A binder for this site on Csm2, a CRISPR system protein from Thermococcus, faces a mixed chemical problem. It must cover a helical surface where small alanine, valine and glycine residues lie beside tyrosines, while accommodating the charged side chains around them.

Target sequence: MGYNSFQGGGYSRNRGYQGQRQPPGNDKIEEIKRSAKNFFEWSAQERLQNAMELGKYLSHNLKTNQIRRVLEIARRIHLEIRRGKERDFVDDVVRMRYLLAYAVGKTTNRNQREALKNFYEILDQMLDVIMKPKDSEDLKPAEKFEIFYDFLQAVVAYHKFYGGVD

Starting nanobody: QVQLQESGGGLVQAGGSLRLSCAASGSISSALFMDWDRQAPGKQRELVATIFSNGGTNYADSVKGRFTISRDNAKNTVYLQMNSLKPEDTAVYYCNAFGFTSGGRLKDYWGQGTQVTVSS

Predicted structure:
Amino acid sequence: MGYNSFQGGGYSRNRGYQGQRQPPGNDKIEEIKRSAKNFFEWSAQERLQNAMELGKYLSHNLKTNQIRRVLEIARRIHLEIRRGKERDFVDDVVRMRYLLAYAVGKTTNRNQREALKNFYEILDQMLDVIMKPKDSEDLKPAEKFEIFYDFLQAVVAYHKFYGGVD
Amino acid sequence: QVQLQESGGGLVQAGGSLRLSCAASGSISSALFMDWDRQAPGKQRELVATIFSNGGTNYADSVKGRFTISRDNAKNTVYLQMNSLKPEDTAVYYCNAFGFTSGGRLKDYWGQGTQVTVSS
């Protein structure tokens, strides 16, 4: 485990895997990444805890406008669901997944780019699962999206709570 | 499973040129982007160049005008043409791809790196 930031000043021993390209990771974020495909199995307590940890991580690595951009894209889908106009829901979710991933490439700061990659990998797994009902008794995709939207709102709130900057 | 393999590194005189290649094995959606990063001894990794699926490119100021990133979609390979090389370009160069696999999941992939050494 390294120290709490990723720069060369006074830091050593942090990688272990061949050393060529081992950026230090946040162990909690890696755990969230591994479990994100099971998002709809998380308890309410787990959802809150993971939103807090993700929001805290992002507060040190992303500016407010970057994280609010994600929420704005999700909000458009949320509004279509509330208006009963979800006939293009599948296409809208697919479009969101590509838009988020493409936006990572527009970021020129290395640290912000890595934070966005981690964030969007987590979100992408959740969005992927939304369209894959387990059985006939599973929640509808739109109902799952609303749970995802609530989670995203919590992440944004914790980002601000932990002092995320503009 | 996707793997990235860099090649084309080596020793070159200042003012010379090298062409790096990054070949992807496996399936990566071409919807996103691929990067070249570099890390010099004792320095932090820096972003060198990006190429997007639509052909758009972006470059670090330190290499603009000297380096060109390009892509061959038929070979699933990205290139970095490095001209007018300087000793300051000495580094391990890493290929990175960020995109969807054939299974539809977003993933971040890194190569193992190739050494470029520019002698004065």

Every structure here is computed, and every verdict on binding comes from prediction rather than measurement. Each mutant is made from the template, the best design so far, and compared with it. Mutations are always in the binder, which is numbered sequentially rather than by an antibody scheme.

## Mutant 1: two CDR3 positions

Phe98Tyr with Gly104Ser leaves the binder's predicted hold far looser than the template's. In the template, Phe98 rests against target Ala101, Val104, Lys117 and Glu121, and the Gly104 backbone hydrogen-bonds to target Arg97. Each mutation adds a hydroxyl, but the mutant cannot be placed reliably, and neither can be blamed from this pair alone.

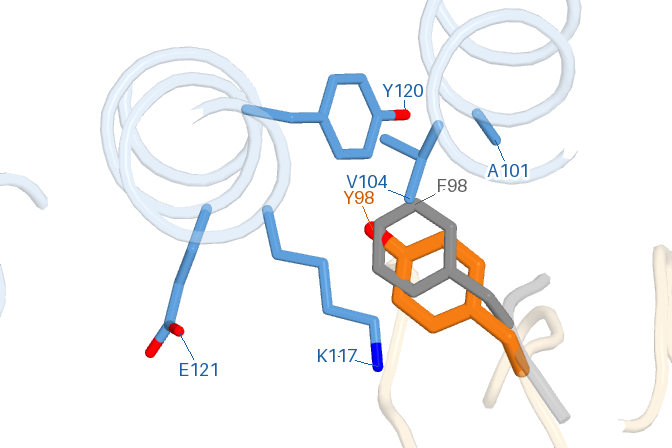
Phe98Tyr near target Ala101, Val104, Lys117 and Glu121, with the old side chain gray, the new orange and the target's residues blue. These views use one predicted model apiece and draw its polar contacts as dashes; the text follows the consensus of the predictions, so the two can differ.

## Mutant 2: resizing aromatics

Upon Phe52Leu and Phe100Trp, the complex is predicted to form less readily. In CDR2, leucine keeps the ring's contacts with target Tyr102 and Gly105 but loses Lys106. In CDR3, tryptophan retains target Arg97, Tyr98 and Ala101 and hydrogen-bonds to Asp124, which loses its bond to the binder's Leu106 backbone.

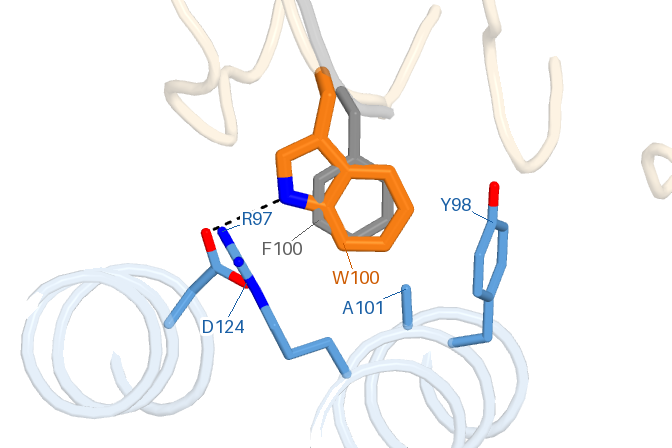
Phe100Trp with target Arg97, Tyr98, Ala101 and Asp124.

## Mutant 3: an acid and a hydroxyl

With Asn54Asp and Gly104Ser, the modelled binder holds the target far less firmly. The template's Asn54, in CDR2, hydrogen-bonds to target Tyr102, and aspartate replaces its neutral amide with a charge. No dependable structure emerges, though the Gly104Ser shared with the first mutant is a suspect.

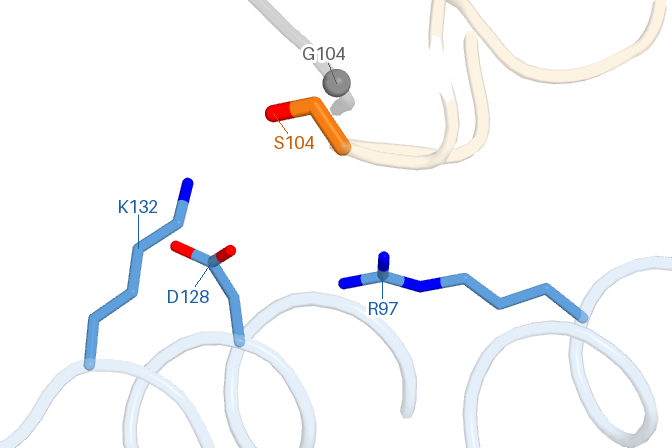
Gly104Ser with target Arg97, Asp128 and Lys132.

## Mutant 4: the edge of CDR2

The Asn58Val variant is expected to bind worse. Asparagine only grazes target Thr108, and valine merely brushes Thr108 and Gly105. The cost may be indirect: binder Leu32 and Asn54 lose their contacts with target Tyr102, and binder Phe100 leaves target Ala101.

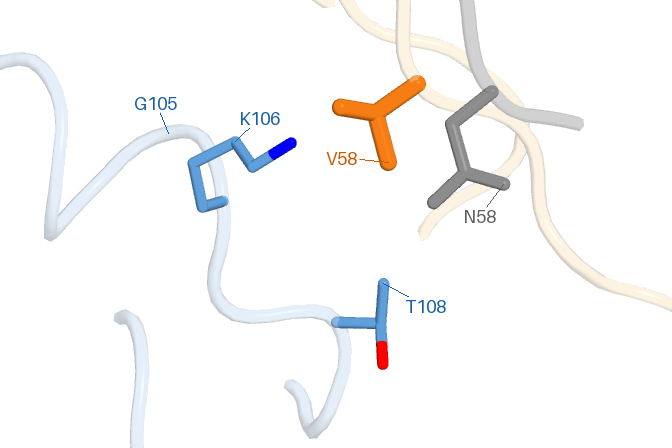
Asn58Val with target Gly105, Lys106 and Thr108.

## Mutant 5: leucine at 52

With Phe52Leu alone installed, the design is predicted to prove a far inferior binder. Its placement is uncertain, but the template's ring spans target Tyr102, Gly105 and Lys106. A flat ring plausibly covers the helix at a glycine better than a smaller, branched side chain, at least in this template.

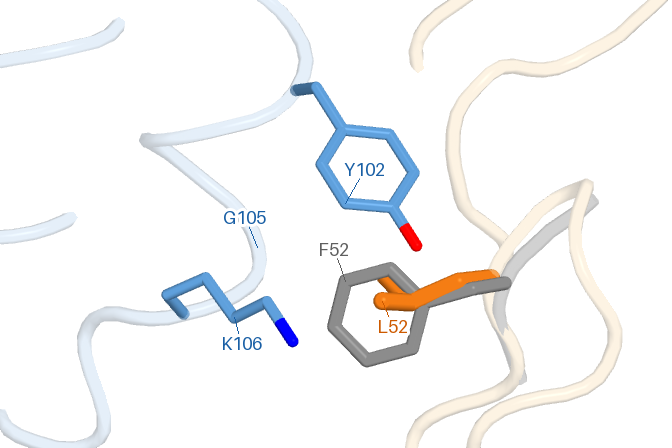
Phe52Leu, laid onto the template's pose, with target Tyr102, Gly105 and Lys106.

## Mutant 6: a charge at 53

The computed effect of Ser53Glu on binding is essentially null. This CDR2 serine skims target Tyr102, and glutamate skims target Tyr98 instead. The charge probably stays in solvent, and the template is kept.

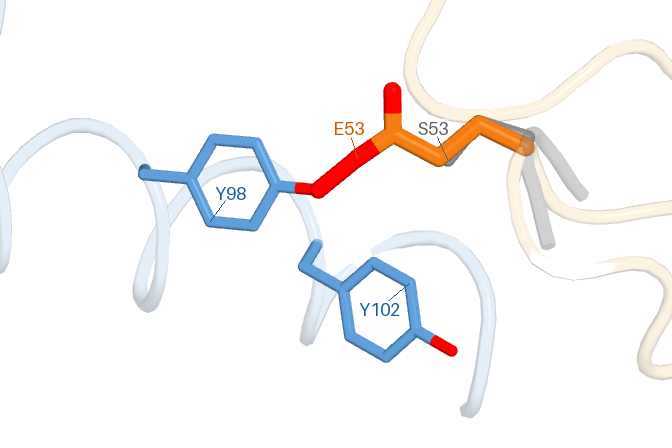
Ser53Glu with target Tyr98 and Tyr102.

## Mutant 7: serine at 104

Gly104Ser alone leaves the predicted hold far looser. No trustworthy complex shows what becomes of the backbone bond to target Arg97. Glycine allows backbone angles that other residues resist, and this version of CDR3 may depend on that freedom.

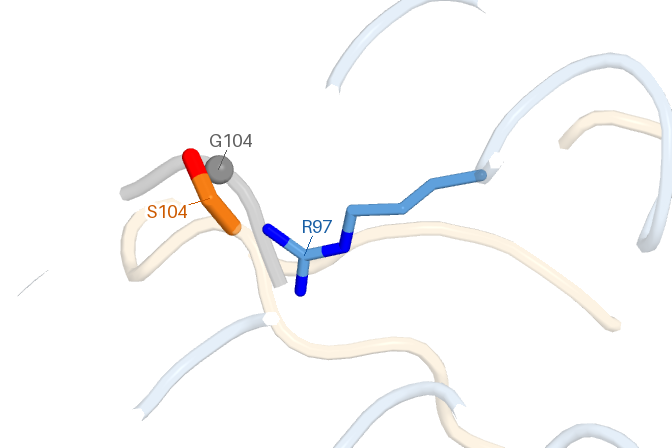
Gly104Ser with target Arg97.

## Mutant 8: tryptophan at 100

Upon Phe100Trp, the modelled complex forms about as readily, so the template stays. The indole covers target Arg97, Tyr98 and Ala101 as phenylalanine does, and adds a hydrogen bond to Asp124. However, the binder shifts, and its Asn54 and Leu106 lose hydrogen bonds, which may cancel the gain.

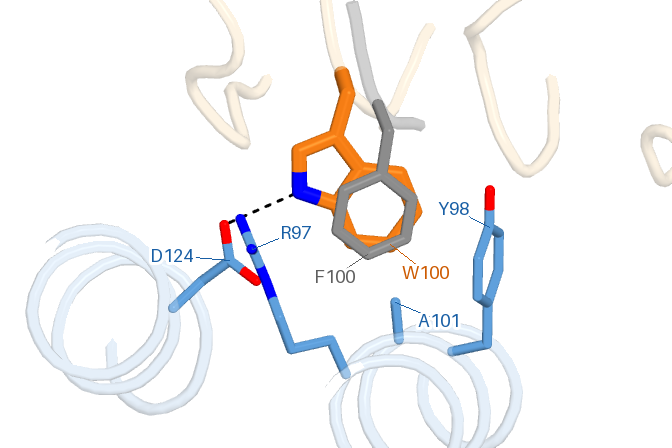
Phe100Trp with target Arg97, Tyr98, Ala101 and Asp124.

## Mutant 9: both CDR3 phenylalanines

With Phe98Tyr and Phe100Trp, the binder is predicted to hold about as firmly. In a shifted pose, the new tyrosine keeps target Ala101, Val104 and Lys117 but loses Glu121, while tryptophan both presses on and hydrogen-bonds to target Asp124. Gains and losses appear to balance, and neither mutation is kept.

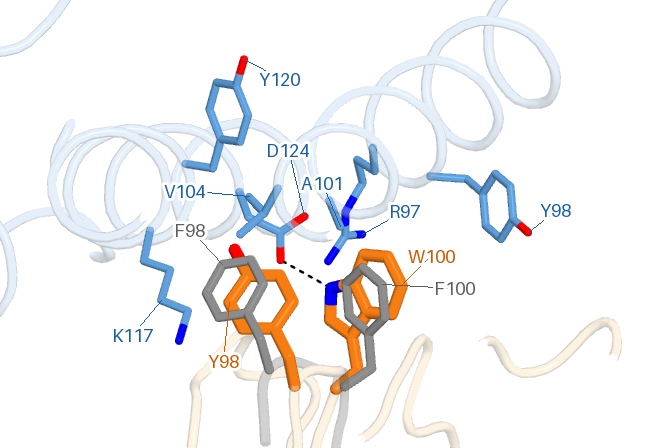
Phe100Trp and Phe98Tyr with target Arg97, Ala101, Val104, Lys117 and Asp124.

## Mutant 10: tyrosine at 98

The Phe98Tyr variant is expected to bind far worse, and it finds no convincing position on the target. The hydroxyl may be hard to fit among target Ala101, Val104, Lys117 and Glu121 unless the binder resettles, as it does when Phe100Trp is also present.

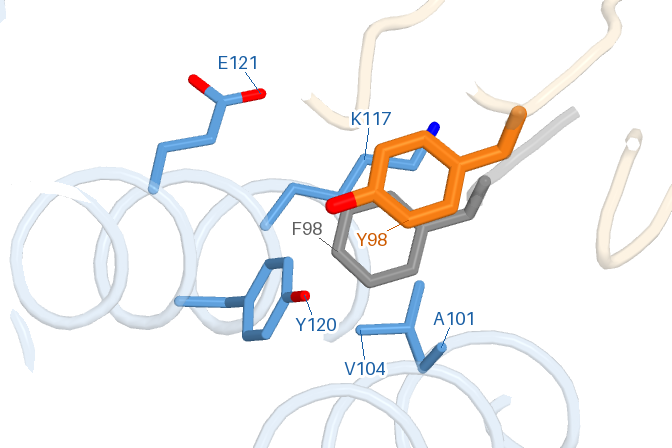
Phe98Tyr with target Ala101, Val104, Lys117, Tyr120 and Glu121.

## Mutant 11: alanine at 104

With Gly104Ala installed, the design is predicted to be a far inferior binder. There is no reliable structure in which to check the bond to target Arg97. Since even a methyl group is costly, this template's trouble with serine probably concerns space or loop shape more than polarity.

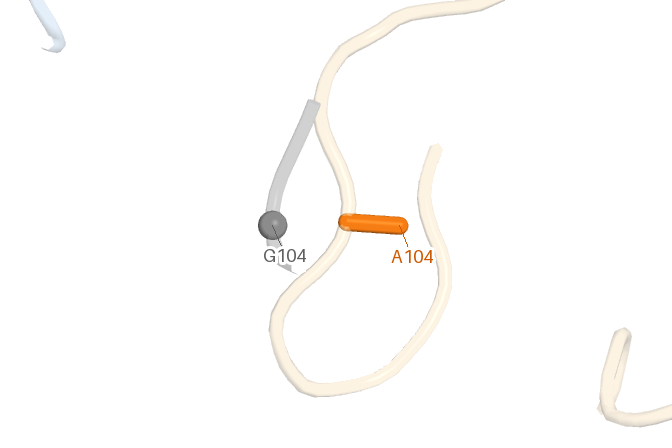
Gly104Ala, with no target residue close enough to draw.

## Mutant 12: positions 100 and 104

The computed effect of Phe100Trp with Gly104Ser is favorable, and this mutant becomes the template. Tryptophan lies against target Arg97, Ala101 and Asp124, gaining a hydrogen bond to Asp124 but leaving target Tyr98. Serine gives up glycine's backbone bond and only brushes target Arg97, Asp124, Asp128 and Lys132.

Separately, one mutation is neutral and the other very harmful, so the gain belongs to the pair. Tryptophan may seat the loop in a way that suits serine, although the contacts do not establish this.

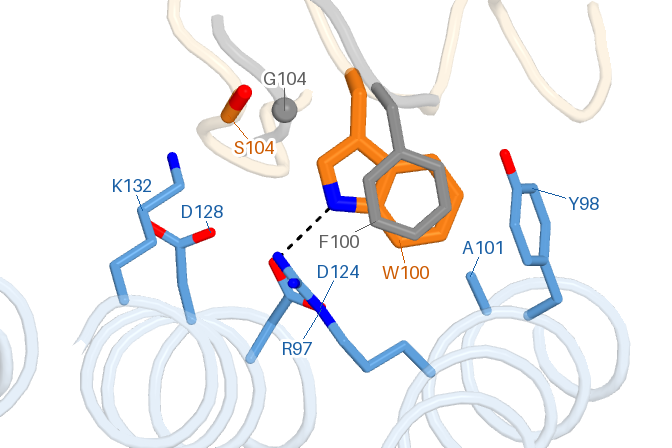
Phe100Trp and Gly104Ser with target Arg97, Ala101, Asp124, Asp128 and Lys132.

## Mutant 13: valine in CDR1

Leu32Val leaves the predicted hold tighter and is carried into the template. Leucine touches target Tyr98 and Ala101; valine keeps both and adds Tyr102, while binder Ser53 gains a hydrogen bond to target Tyr98. The shorter side chain may let CDR1 and CDR2 settle closer to the helix.

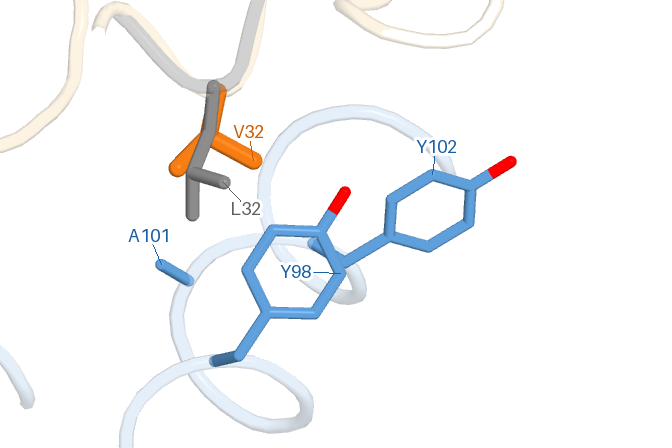
Leu32Val with target Tyr98, Ala101 and Tyr102.

## Mutant 14: proline and arginine

Upon Phe98Pro and Ser104Arg, the complex is predicted to form far less readily. Proline abandons the ring's packing and only grazes target Lys117. Arginine keeps the backbone bond to target Arg97 that serine makes in the current template, but loses serine's hydrogen bond to target Lys132. The binder shifts, and its Asn96 loses a hydrogen bond to target Lys117. The missing ring is a plausible cause, but neither mutation is tested alone.

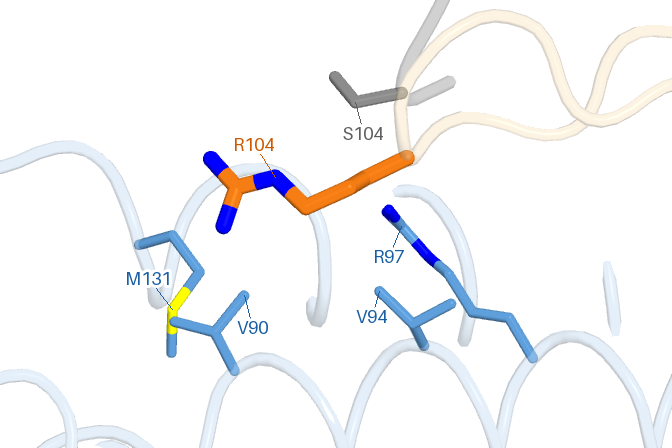
Ser104Arg, with the old binder laid onto the new pose, near target Val90, Val94, Arg97 and Met131.

## Mutant 15: positions 52 and 98

With Phe52Leu and Phe98Tyr, the modelled binder holds about as firmly, and the template stays. Leucine again loses target Lys106, but the pose shifts, tyrosine hydrogen-bonds to target Glu121, and binder Asn54 engages target Tyr102. Each mutation alone is very costly in the starting design, so their effects seem to depend on the surrounding residues.

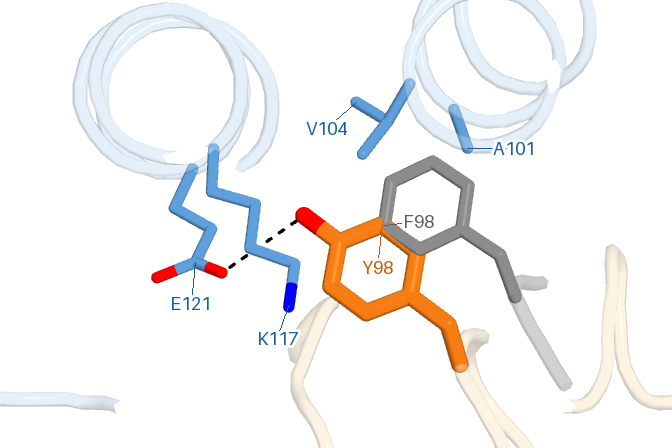
Phe98Tyr with target Ala101, Val104, Lys117 and Glu121.

## Mutant 16: positions 58 and 105

The variant with Asn58Val and Arg105Thr is expected to bind about equally, and is not adopted. Valine, like asparagine, hardly reaches target Thr108. In CDR3, threonine keeps arginine's contact with target Gln125 and adds Asp128 as the pose shifts. The mutations may each matter little here, or may offset one another.

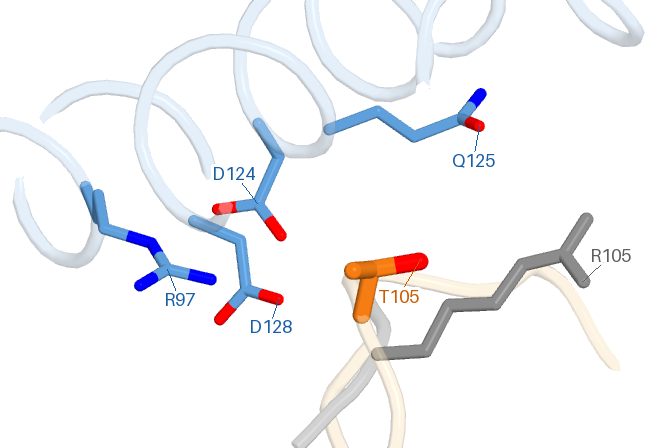
Arg105Thr, with the old binder laid onto the new pose, near target Arg97, Asp124, Gln125 and Asp128.

## What the predictions favor

The best design is mutant 13, which carries Leu32Val, Phe100Trp and Gly104Ser and is predicted to bind far better than the starting nanobody.

Final sequence: QVQLQESGGGLVQAGGSLRLSCAASGSISSAVFMDWDRQAPGKQRELVATIFSNGGTNYADSVKGRFTISRDNAKNTVYLQMNSLKPEDTAVYYCNAFGWTSGSRLKDYWGQGTQVTVSS

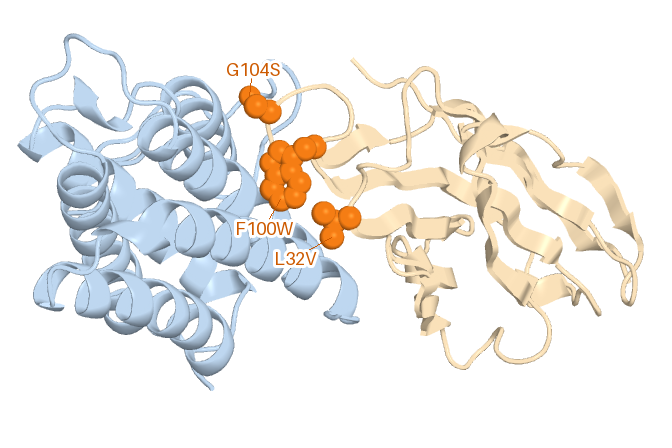
The whole final complex, with the target pale blue, the binder pale orange and the side chains that differ from the start as orange spheres.

The predictions favor hydrophobic cover over target Ala101, Val104 and Gly105, supplied by binder Phe33, Phe52, Phe98 and Leu106, with a compact valine at 32 beside the target's tyrosines. In CDR3 they favor Trp100 and Ser104 together: in the final model, the indole hydrogen-bonds to target Asp124 and the serine to target Arg97 and Lys132.

Around this core, binder Asp35, Asp37 and Asp108 form salt bridges with target Arg113, Arg110 and Lys117, respectively, although no mutant tests them.

The changes to avoid are replacing the binder's Gly104 while Phe100 remains, installing Val58 alone in the starting design, and combining Pro98 with Arg104. Leucine at 52 and tyrosine at 98 are at best tolerated in combinations, so the predictions favor keeping phenylalanine at both binder positions.